User: The target is a LysR family transcriptional regulator from Burkholderiaceae, possibly a single domain of it: MASDPIPAPDKPLDLLDVALFVRAALLANVTAAGREFGVSAAVASARIAQLERQLGARLLHRTTRRISLTQDGEGPMAHADTLLSAAEAARAWGGRGRTVPYGGLQ

The starting binder is a nanobody: EVQLVESGGGLVQAGESLRLSCAASGSISSGYYMGWYRQPPGKQREGVAAILKSGRTDYAESVKGRFAISKANAKNTVYLQMNSLRPEDTAVYYCKVYRGGTDYWGQGTQVTVSS

A model of the two together, with the target as the first chain:
Amino acid sequence: MASDPIPAPDKPLDLLDVALFVRAALLANVTAAGREFGVSAAVASARIAQLERQLGARLLHRTTRRISLTQDGEGPMAHADTLLSAAEAARAWGGRGRTVPYGGLQ
Amino acid sequence: EVQLVESGGGLVQAGESLRLSCAASGSISSGYYMGWYRQPPGKQREGVAAILKSGRTDYAESVKGRFAISKANAKNTVYLQMNSLRPEDTAVYYCKVYRGGTDYWGQGTQVTVSS
């Protein structure tokens, strides 16, 4: 008897998108978040919007003067903090990594 | 509800240090993150430093290596240690706690750095 194929997973979340979301929320500034990772404000905003589409929720209130976490953004923020911390721990375990920003390449 | 009171501001000369404190009336251990923000004269408020519930910290590029955020949950207090102060650090400094969809802001404390 043939078994059913395992469904393909959805596209994985991008760690840069997650890092930009967290930093934009914490510093209340999308432009500053983008600067940390060498991307423009427009690119940073687009990447955060991409994450919001993948999660099906608005994560940040973004007005011309204010950036703040939405209530829907609380769960993703808590998981993002854990995810990014684990990624840093994995780099440190390797013993050969250089210090880089979240989502950066050596 | 959370009420926040900043203290520790003042007038200092460039190169000196200050430590800001933010006392909270409600438990800060239940917040998702806390931070310090500043409003320079004639400019909009900008983020300076933040600390998550996990203890992870983030800083604006302009203050990295000079400022350090920390918290003491037992005292319901968040601190900002500001070293090697520069005239461009002159601003009103505000504390914020984020909890449950709401930002709670302090009234601010003035920091003035003379050259």
């Amino acid at each position: 008897m043939a078994s059913d194929p395992i469904p393909a997973p959805d596209k994985p979340l991008d760690l840069l998108d997650v890092a930009l979301f967290v930093r934009a929320a914490l510093l209340a500034n999308v432009t500053a978040a983008g600067r940390e990772f060498g991307v423009s404000a427009a690119v940073a905003s687009a990447r955060i919007a991409q994450l919001e589409r993948q999660l099906g929720a608005r994560l940040l209130h973004r007005t011309t003067r204010r950036i703040s976490l939405t209530q829907d953004g609380e769960g993703p923020m808590a998981h993002a903090d854990t995810l990014l911390s684990a990624a840093e721990a994995a780099r440190a375990w390797g013993g050969r990594g250089r210090t880089v920003p979240y989502g950066g390449l050596q | 509800e959370v009420q926040l009171v900043e203290s520790g501001g003042g007038l200092v000369q460039a190169g000196e240090s200050l430590r800001l404190s933010c006392a909270a009336s409600g438990s800060i251990s239940s917040g998702y993150y806390m931070g310090w923000y500043r409003q320079p004269p004639g400019k909009q408020r900008e983020g300076v430093a933040a600390i998550l519930k996990s203890g992870r910290t983030d800083y604006a590029e302009s203050v990295k290596g000079r400022f350090a955020i920390s918290k003491a949950n037992a005292k319901n207090t968040v601190y900002l240690q500001m070293n090697s102060l520069r005239p461009e650090d002159t601003a009103v400094y505000y504390c914020k706690v984020y909890r449950g969809g709401t930002d709670y802001w302090g009234q601010g404390t003035q920091v003035t750095v003379s050259s």

How does it sit?

Advisor: All structures and outcomes here are computed predictions, untested by experiment. Numbering runs sequentially along each chain, without an antibody scheme.

The binder lies against a mostly helical surface. Its Y33, A50 and L52 gather around the target's L26. Binder Y32, Y98 and G101 hydrogen-bond to target E74, while CDR2 residues D58 and R56 form salt bridges with target R23 and D81, respectively.

User: In CDR2, L52 rests against the target's L26, M77 and D81. What does L52V do?

Advisor: It scores far below the starting design, with no reliable binding pose. Valine is shorter and probably cannot fill the same space.

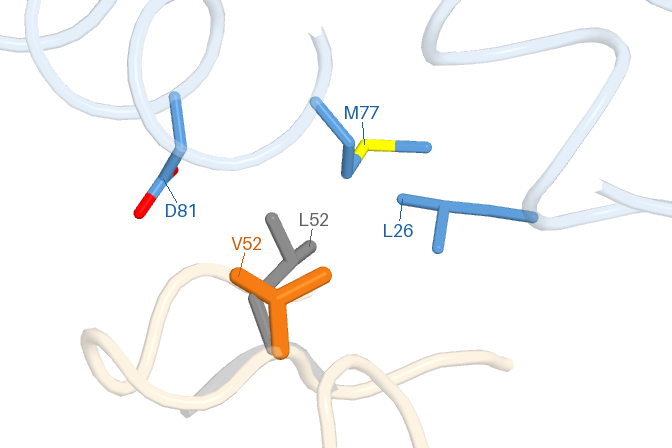
L52V overlaid on the earlier pose by target L26, M77 and D81, with the old side chain gray, the new one orange and target residues blue. In every panel, a dashed line is a polar contact in that particular model; a bond that most other predictions lack is treated as absent in the text.

User: Y33 in CDR1 contacts the target's L26 and L69. What about Y33R?

Advisor: Predicted affinity decreases sharply, and the placement becomes uncertain. A charge likely suits those two leucines much less than an aromatic ring does.

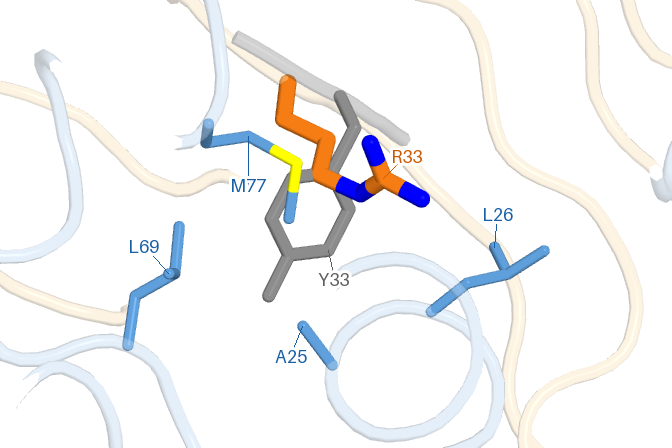
Y33R with target A25, L26, L69 and M77.

User: The backbone of G101 in CDR3 hydrogen-bonds to target E74. How does G101K fare?

Advisor: This candidate scores below the starting design and has no dependable pose. Although lysine could pair with glutamate, the loop may lack room for a side chain.

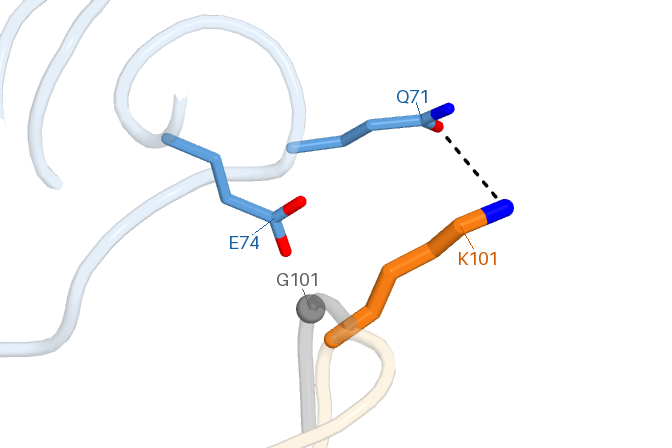
G101K with target Q71 and E74.

User: Y32 in CDR1 leans on target E74 and hydrogen-bonds to it. And Y32T?

Advisor: Predicted affinity increases, making this the running best. Threonine only grazes the target's L69 and E74, so its own contacts don't explain the gain. Removing the ring may let neighboring loops settle differently.

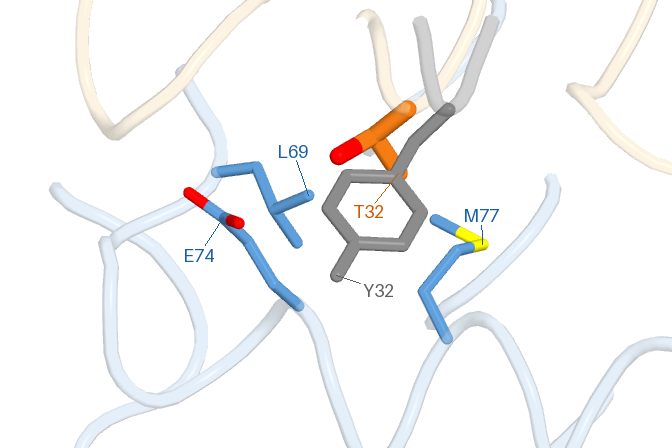
Y32T with target L69, E74 and M77.

User: S54 in CDR2 hydrogen-bonds to target D81. What happens with S54T?

Advisor: It scores about level with the running best, so serine stays. Threonine keeps the bond and adds a backbone bond and packing against D81, to no evident benefit. The shared hydroxyl may be what matters.

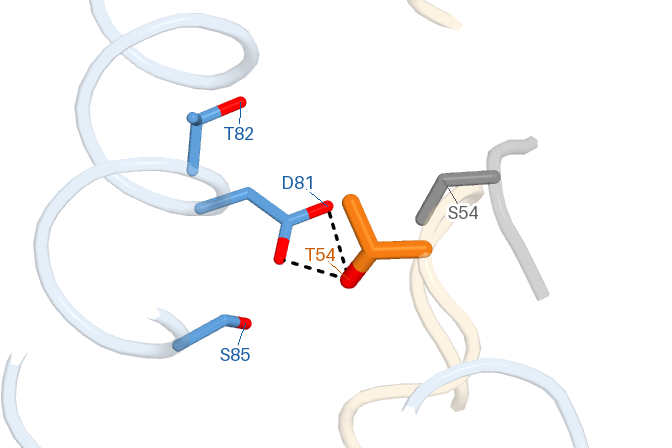
S54T with target D81, T82 and S85.

User: Back at G101, with its backbone bond to target E74, what about G101T?

Advisor: Predicted affinity decreases steeply. Threonine keeps that bond and touches the target's Q71 and E74, but binder G100 loses its own backbone bond to E74, and binder R56 stops packing against target D81. As with lysine, a side chain here seems to disturb the fit.

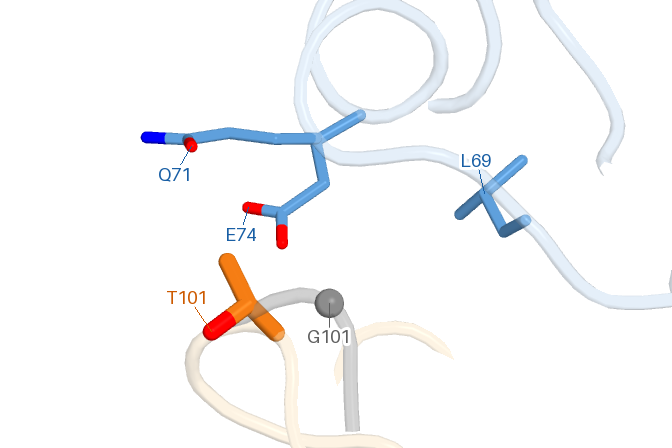
G101T with target L69, Q71 and E74.

User: D58 in CDR2 lies against the target's R23 and L26, forming a salt bridge with R23. How does D58G compare?

Advisor: It scores below the running best. Glycine hardly reaches R23, and losing the charge pair and packing is the likely cost.

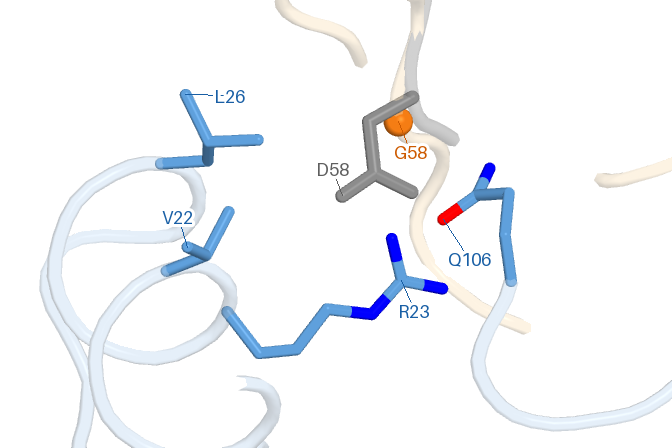
D58G with target V22, R23, L26 and Q106.

User: D103 in CDR3 initially pairs with target R66, but in the running best only brushes target S68. What does D103G do?

Advisor: Predicted affinity decreases greatly, and no convincing pose emerges. So faint a contact cannot explain that; glycine may loosen the base of the loop.

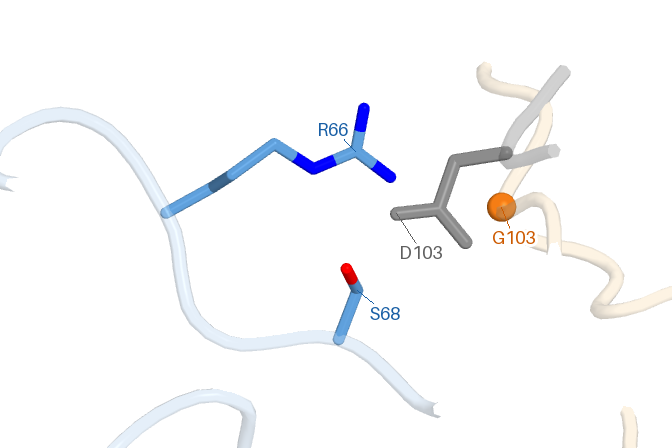
D103G with target R66 and S68.

User: What if S54, hydrogen-bonded to target D81, takes the mutation S54D?

Advisor: The candidate scores far below the running best, without a trustworthy pose. Serine and threonine can both donate a hydrogen bond to D81, whereas aspartate probably repels it.

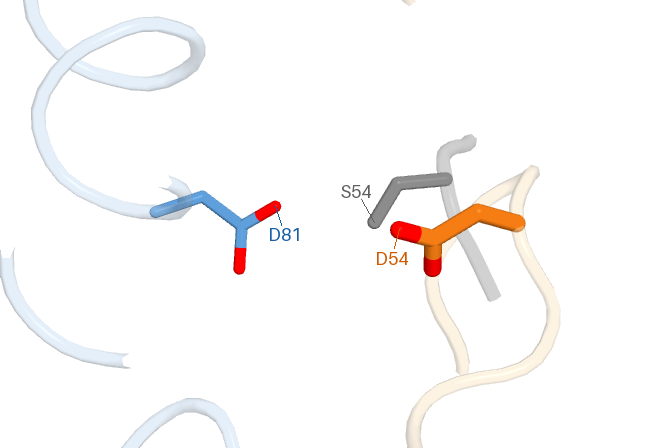
S54D with target D81.

User: L52 now contacts the target's M77 and D81. How about L52Y?

Advisor: There is a large decrease in predicted affinity, and the pose is unresolved. Tyrosine may be too bulky for a space that valine seems to underfill.

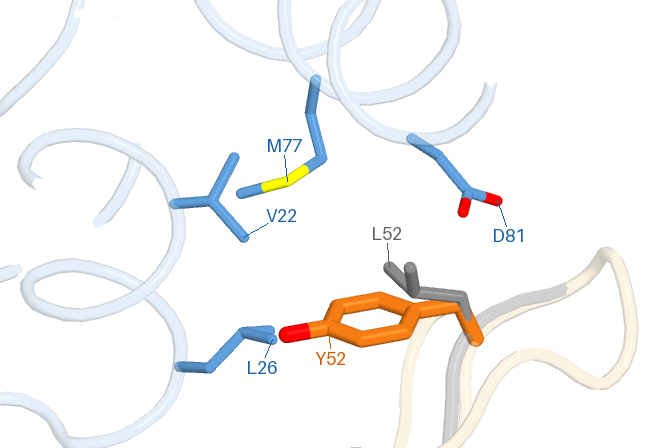
L52Y overlaid on the earlier pose by target V22, L26, M77 and D81.

User: R56 in CDR2 now lies along target D81, hydrogen-bonds to S85 and forms a salt bridge with E88. What comes of R56T?

Advisor: It scores far lower, with no secure placement. Threonine presumably lacks the reach and positive charge that suit this acidic helix.

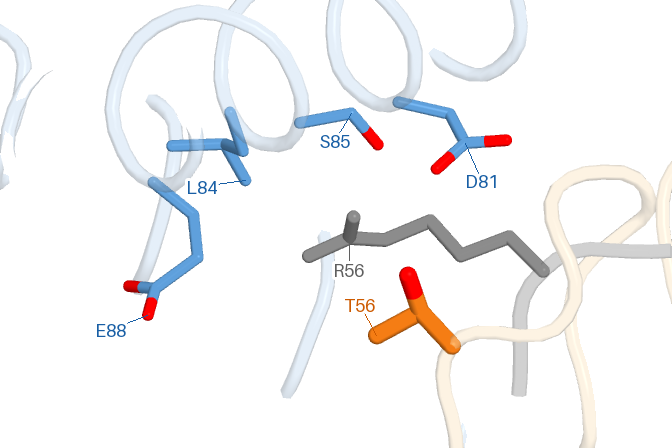
R56T with target D81, L84, S85 and E88.

User: T32 grazes the target's L69 and E74, and the backbone of G100 in CDR3 bonds to E74. What about T32F+G100L?

Advisor: Together they score far below the running best. F32 packs against the target's L69, E74, M77 and A78, while L100 loses the backbone bond and only skims Q71 and E74. Either the restored ring or the altered loop could be responsible.

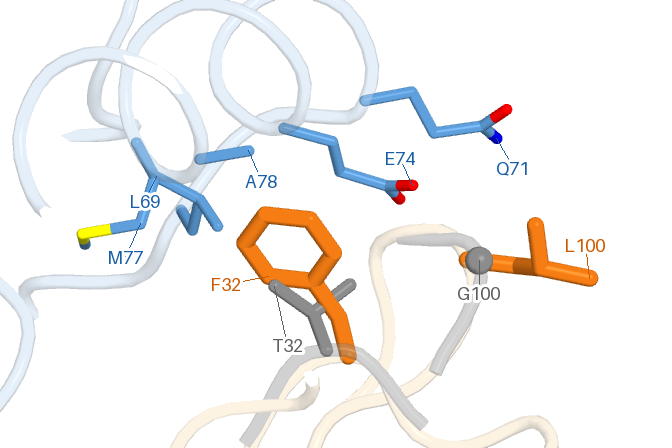
T32F+G100L with target L69, Q71, E74, M77 and A78.

User: And L52D, replacing the leucine against the target's M77 and D81?

Advisor: Predicted affinity decreases heavily, and no pose is credible. Aspartate would put a negative charge beside D81 and remove nonpolar contact. All three replacements suggest a spot that needs leucine's shape and hydrophobicity.

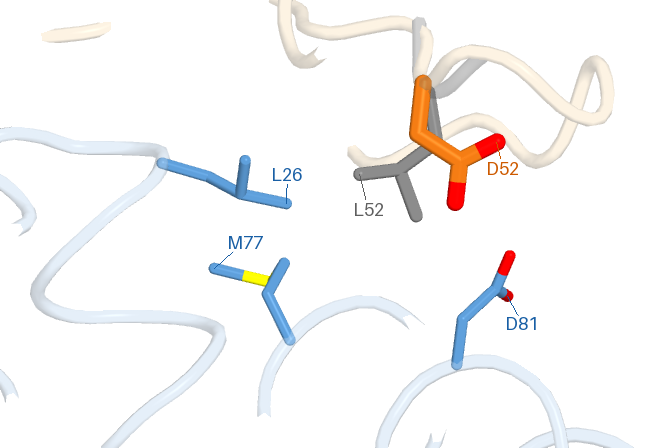
L52D overlaid on the earlier pose by target L26, M77 and D81.

User: Y98 in CDR3 packs against the target's L69 and E74, and hydrogen-bonds to E74 and the backbone of L69 and T70. What does Y98F do?

Advisor: It scores above the running best and takes its place. Phenylalanine keeps the packing without those hydrogen bonds. Binder T32 gains contact with target M77, and S54 a backbone bond to D81, while binder Y33 loses a bond to target A25's backbone and R56 its packing on D81. The ring seems to matter more than the hydroxyl, whose removal may allow a better overall fit.

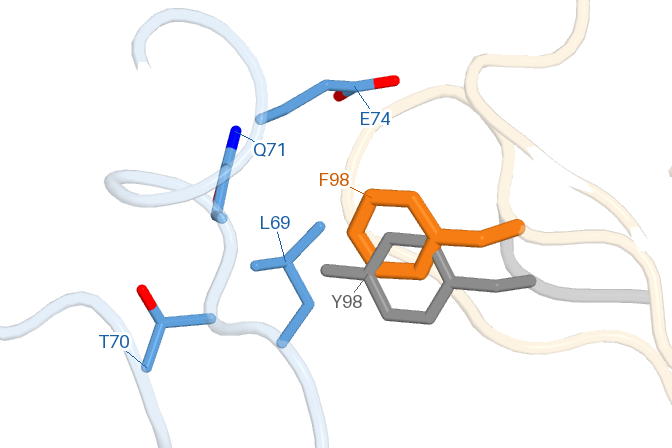
Y98F with target L69, T70, Q71 and E74.

User: In CDR2, D58 contacts target R23 and forms a salt bridge with it, while Y59 bonds to R23 through its backbone. How does D58E+Y59D fare?

Advisor: Predicted affinity increases, and the pair joins the running best. E58 keeps the salt bridge and also reaches the target's L26 and L27, while D59 keeps the backbone bond. Binder E61 no longer sits close to the like charge of target E36. Longer reach may help, though this candidate cannot separate the two mutations.

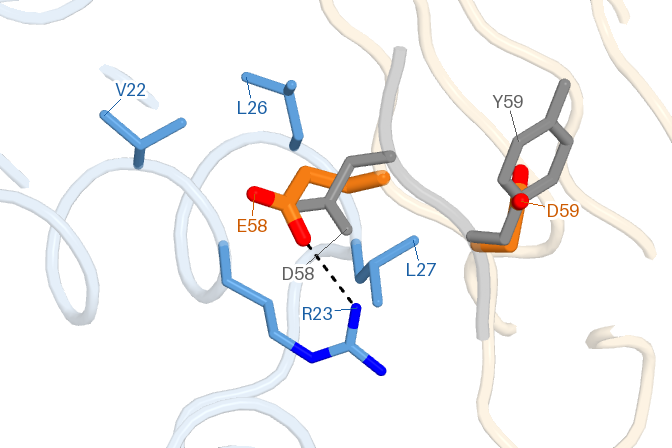
D58E+Y59D with target V22, R23, L26 and L27.

User: F98 rests on the target's L69 and E74, and G100's backbone bonds to E74. What about F98L+G100T?

Advisor: This pair scores far below the running best and yields no reliable pose. Losing the ring, crowding the loop, or both could account for it.

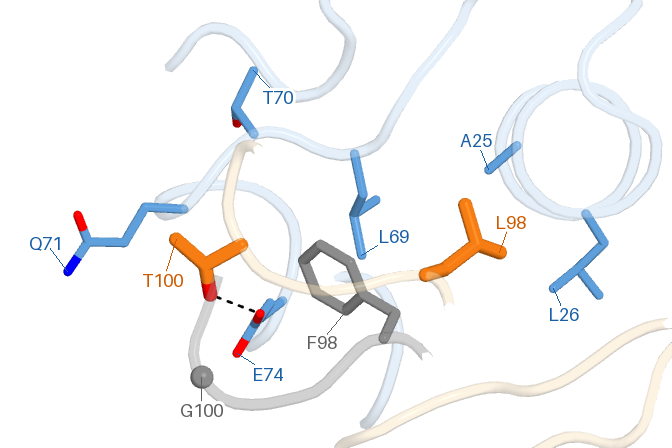
F98L+G100T with target A25, L26, L69, T70, Q71 and E74.

User: E58 touches the target's R23, L26 and L27, pairing with R23's charge. What does E58D do, with D59 kept?

Advisor: Predicted affinity decreases. Aspartate retains the salt bridge but misses L27, and binder E61 trades a salt bridge with target R35 for proximity to E36. This suggests that glutamate's extra length contributes to the earlier gain.

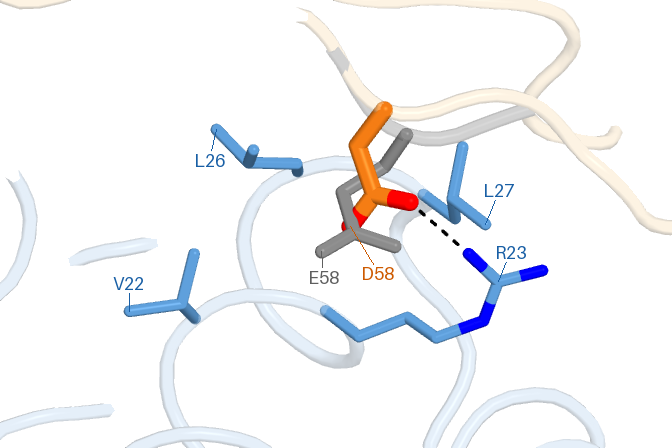
E58D with target V22, R23, L26 and L27.

User: And F98L alone, at the ring lying against the target's L69 and E74?

Advisor: It scores far below the running best. Leucine still touches both, but binder Y33 loses target L69, binder E58 loses target L27, and binder E61 approaches target E36. The ring probably steadies the wider interface, and its removal is costly even with G100 intact.

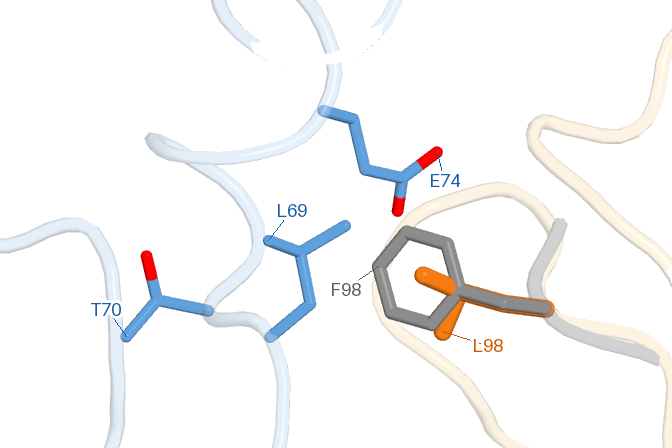
F98L with target L69, T70 and E74.

User: Which design comes out best?

Advisor: Y32T+D58E+Y59D+Y98F scores far above the start, with a confidently predicted interface: EVQLVESGGGLVQAGESLRLSCAASGSISSGTYMGWYRQPPGKQREGVAAILKSGRTEDAESVKGRFAISKANAKNTVYLQMNSLRPEDTAVYYCKVFRGGTDYWGQGTQVTVSS

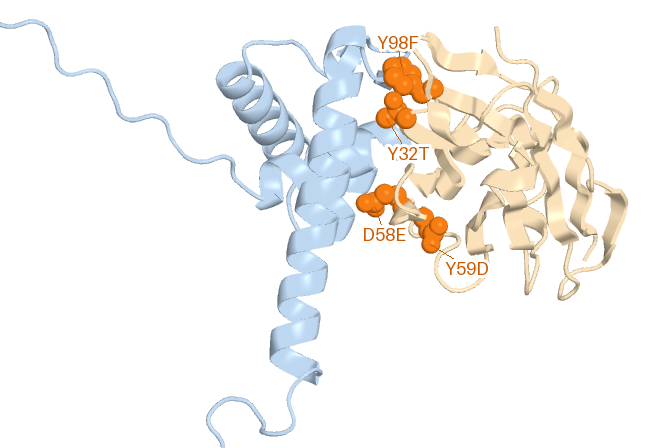
The whole final complex, with the target pale blue, the binder pale orange and side chains that differ from the start as orange spheres.

User: What does this target want from a binder?

Advisor: The predictions favor a snug nonpolar center, with binder Y33, L52 and F98 covering the target's L26, L69 and M77. They prefer leucine at 52 and a ring at 98, best without its hydroxyl. Near target E74, they favor a small threonine at binder position 32 and glycines at 100 and 101, whose backbones bond to that glutamate, although G100 is never changed alone.

Around that center, they favor complementary polar groups on the binder: serine or threonine at 54 for target D81, arginine at 56 for target E88, and glutamate at 58 for target R23. Binder D103 is worth keeping, while D59's own contribution is unknown.

They disfavor charges at binder positions 33 and 52, acids facing target D81, and added bulk at the CDR3 glycines. Extra contacts alone do not reliably increase predicted affinity.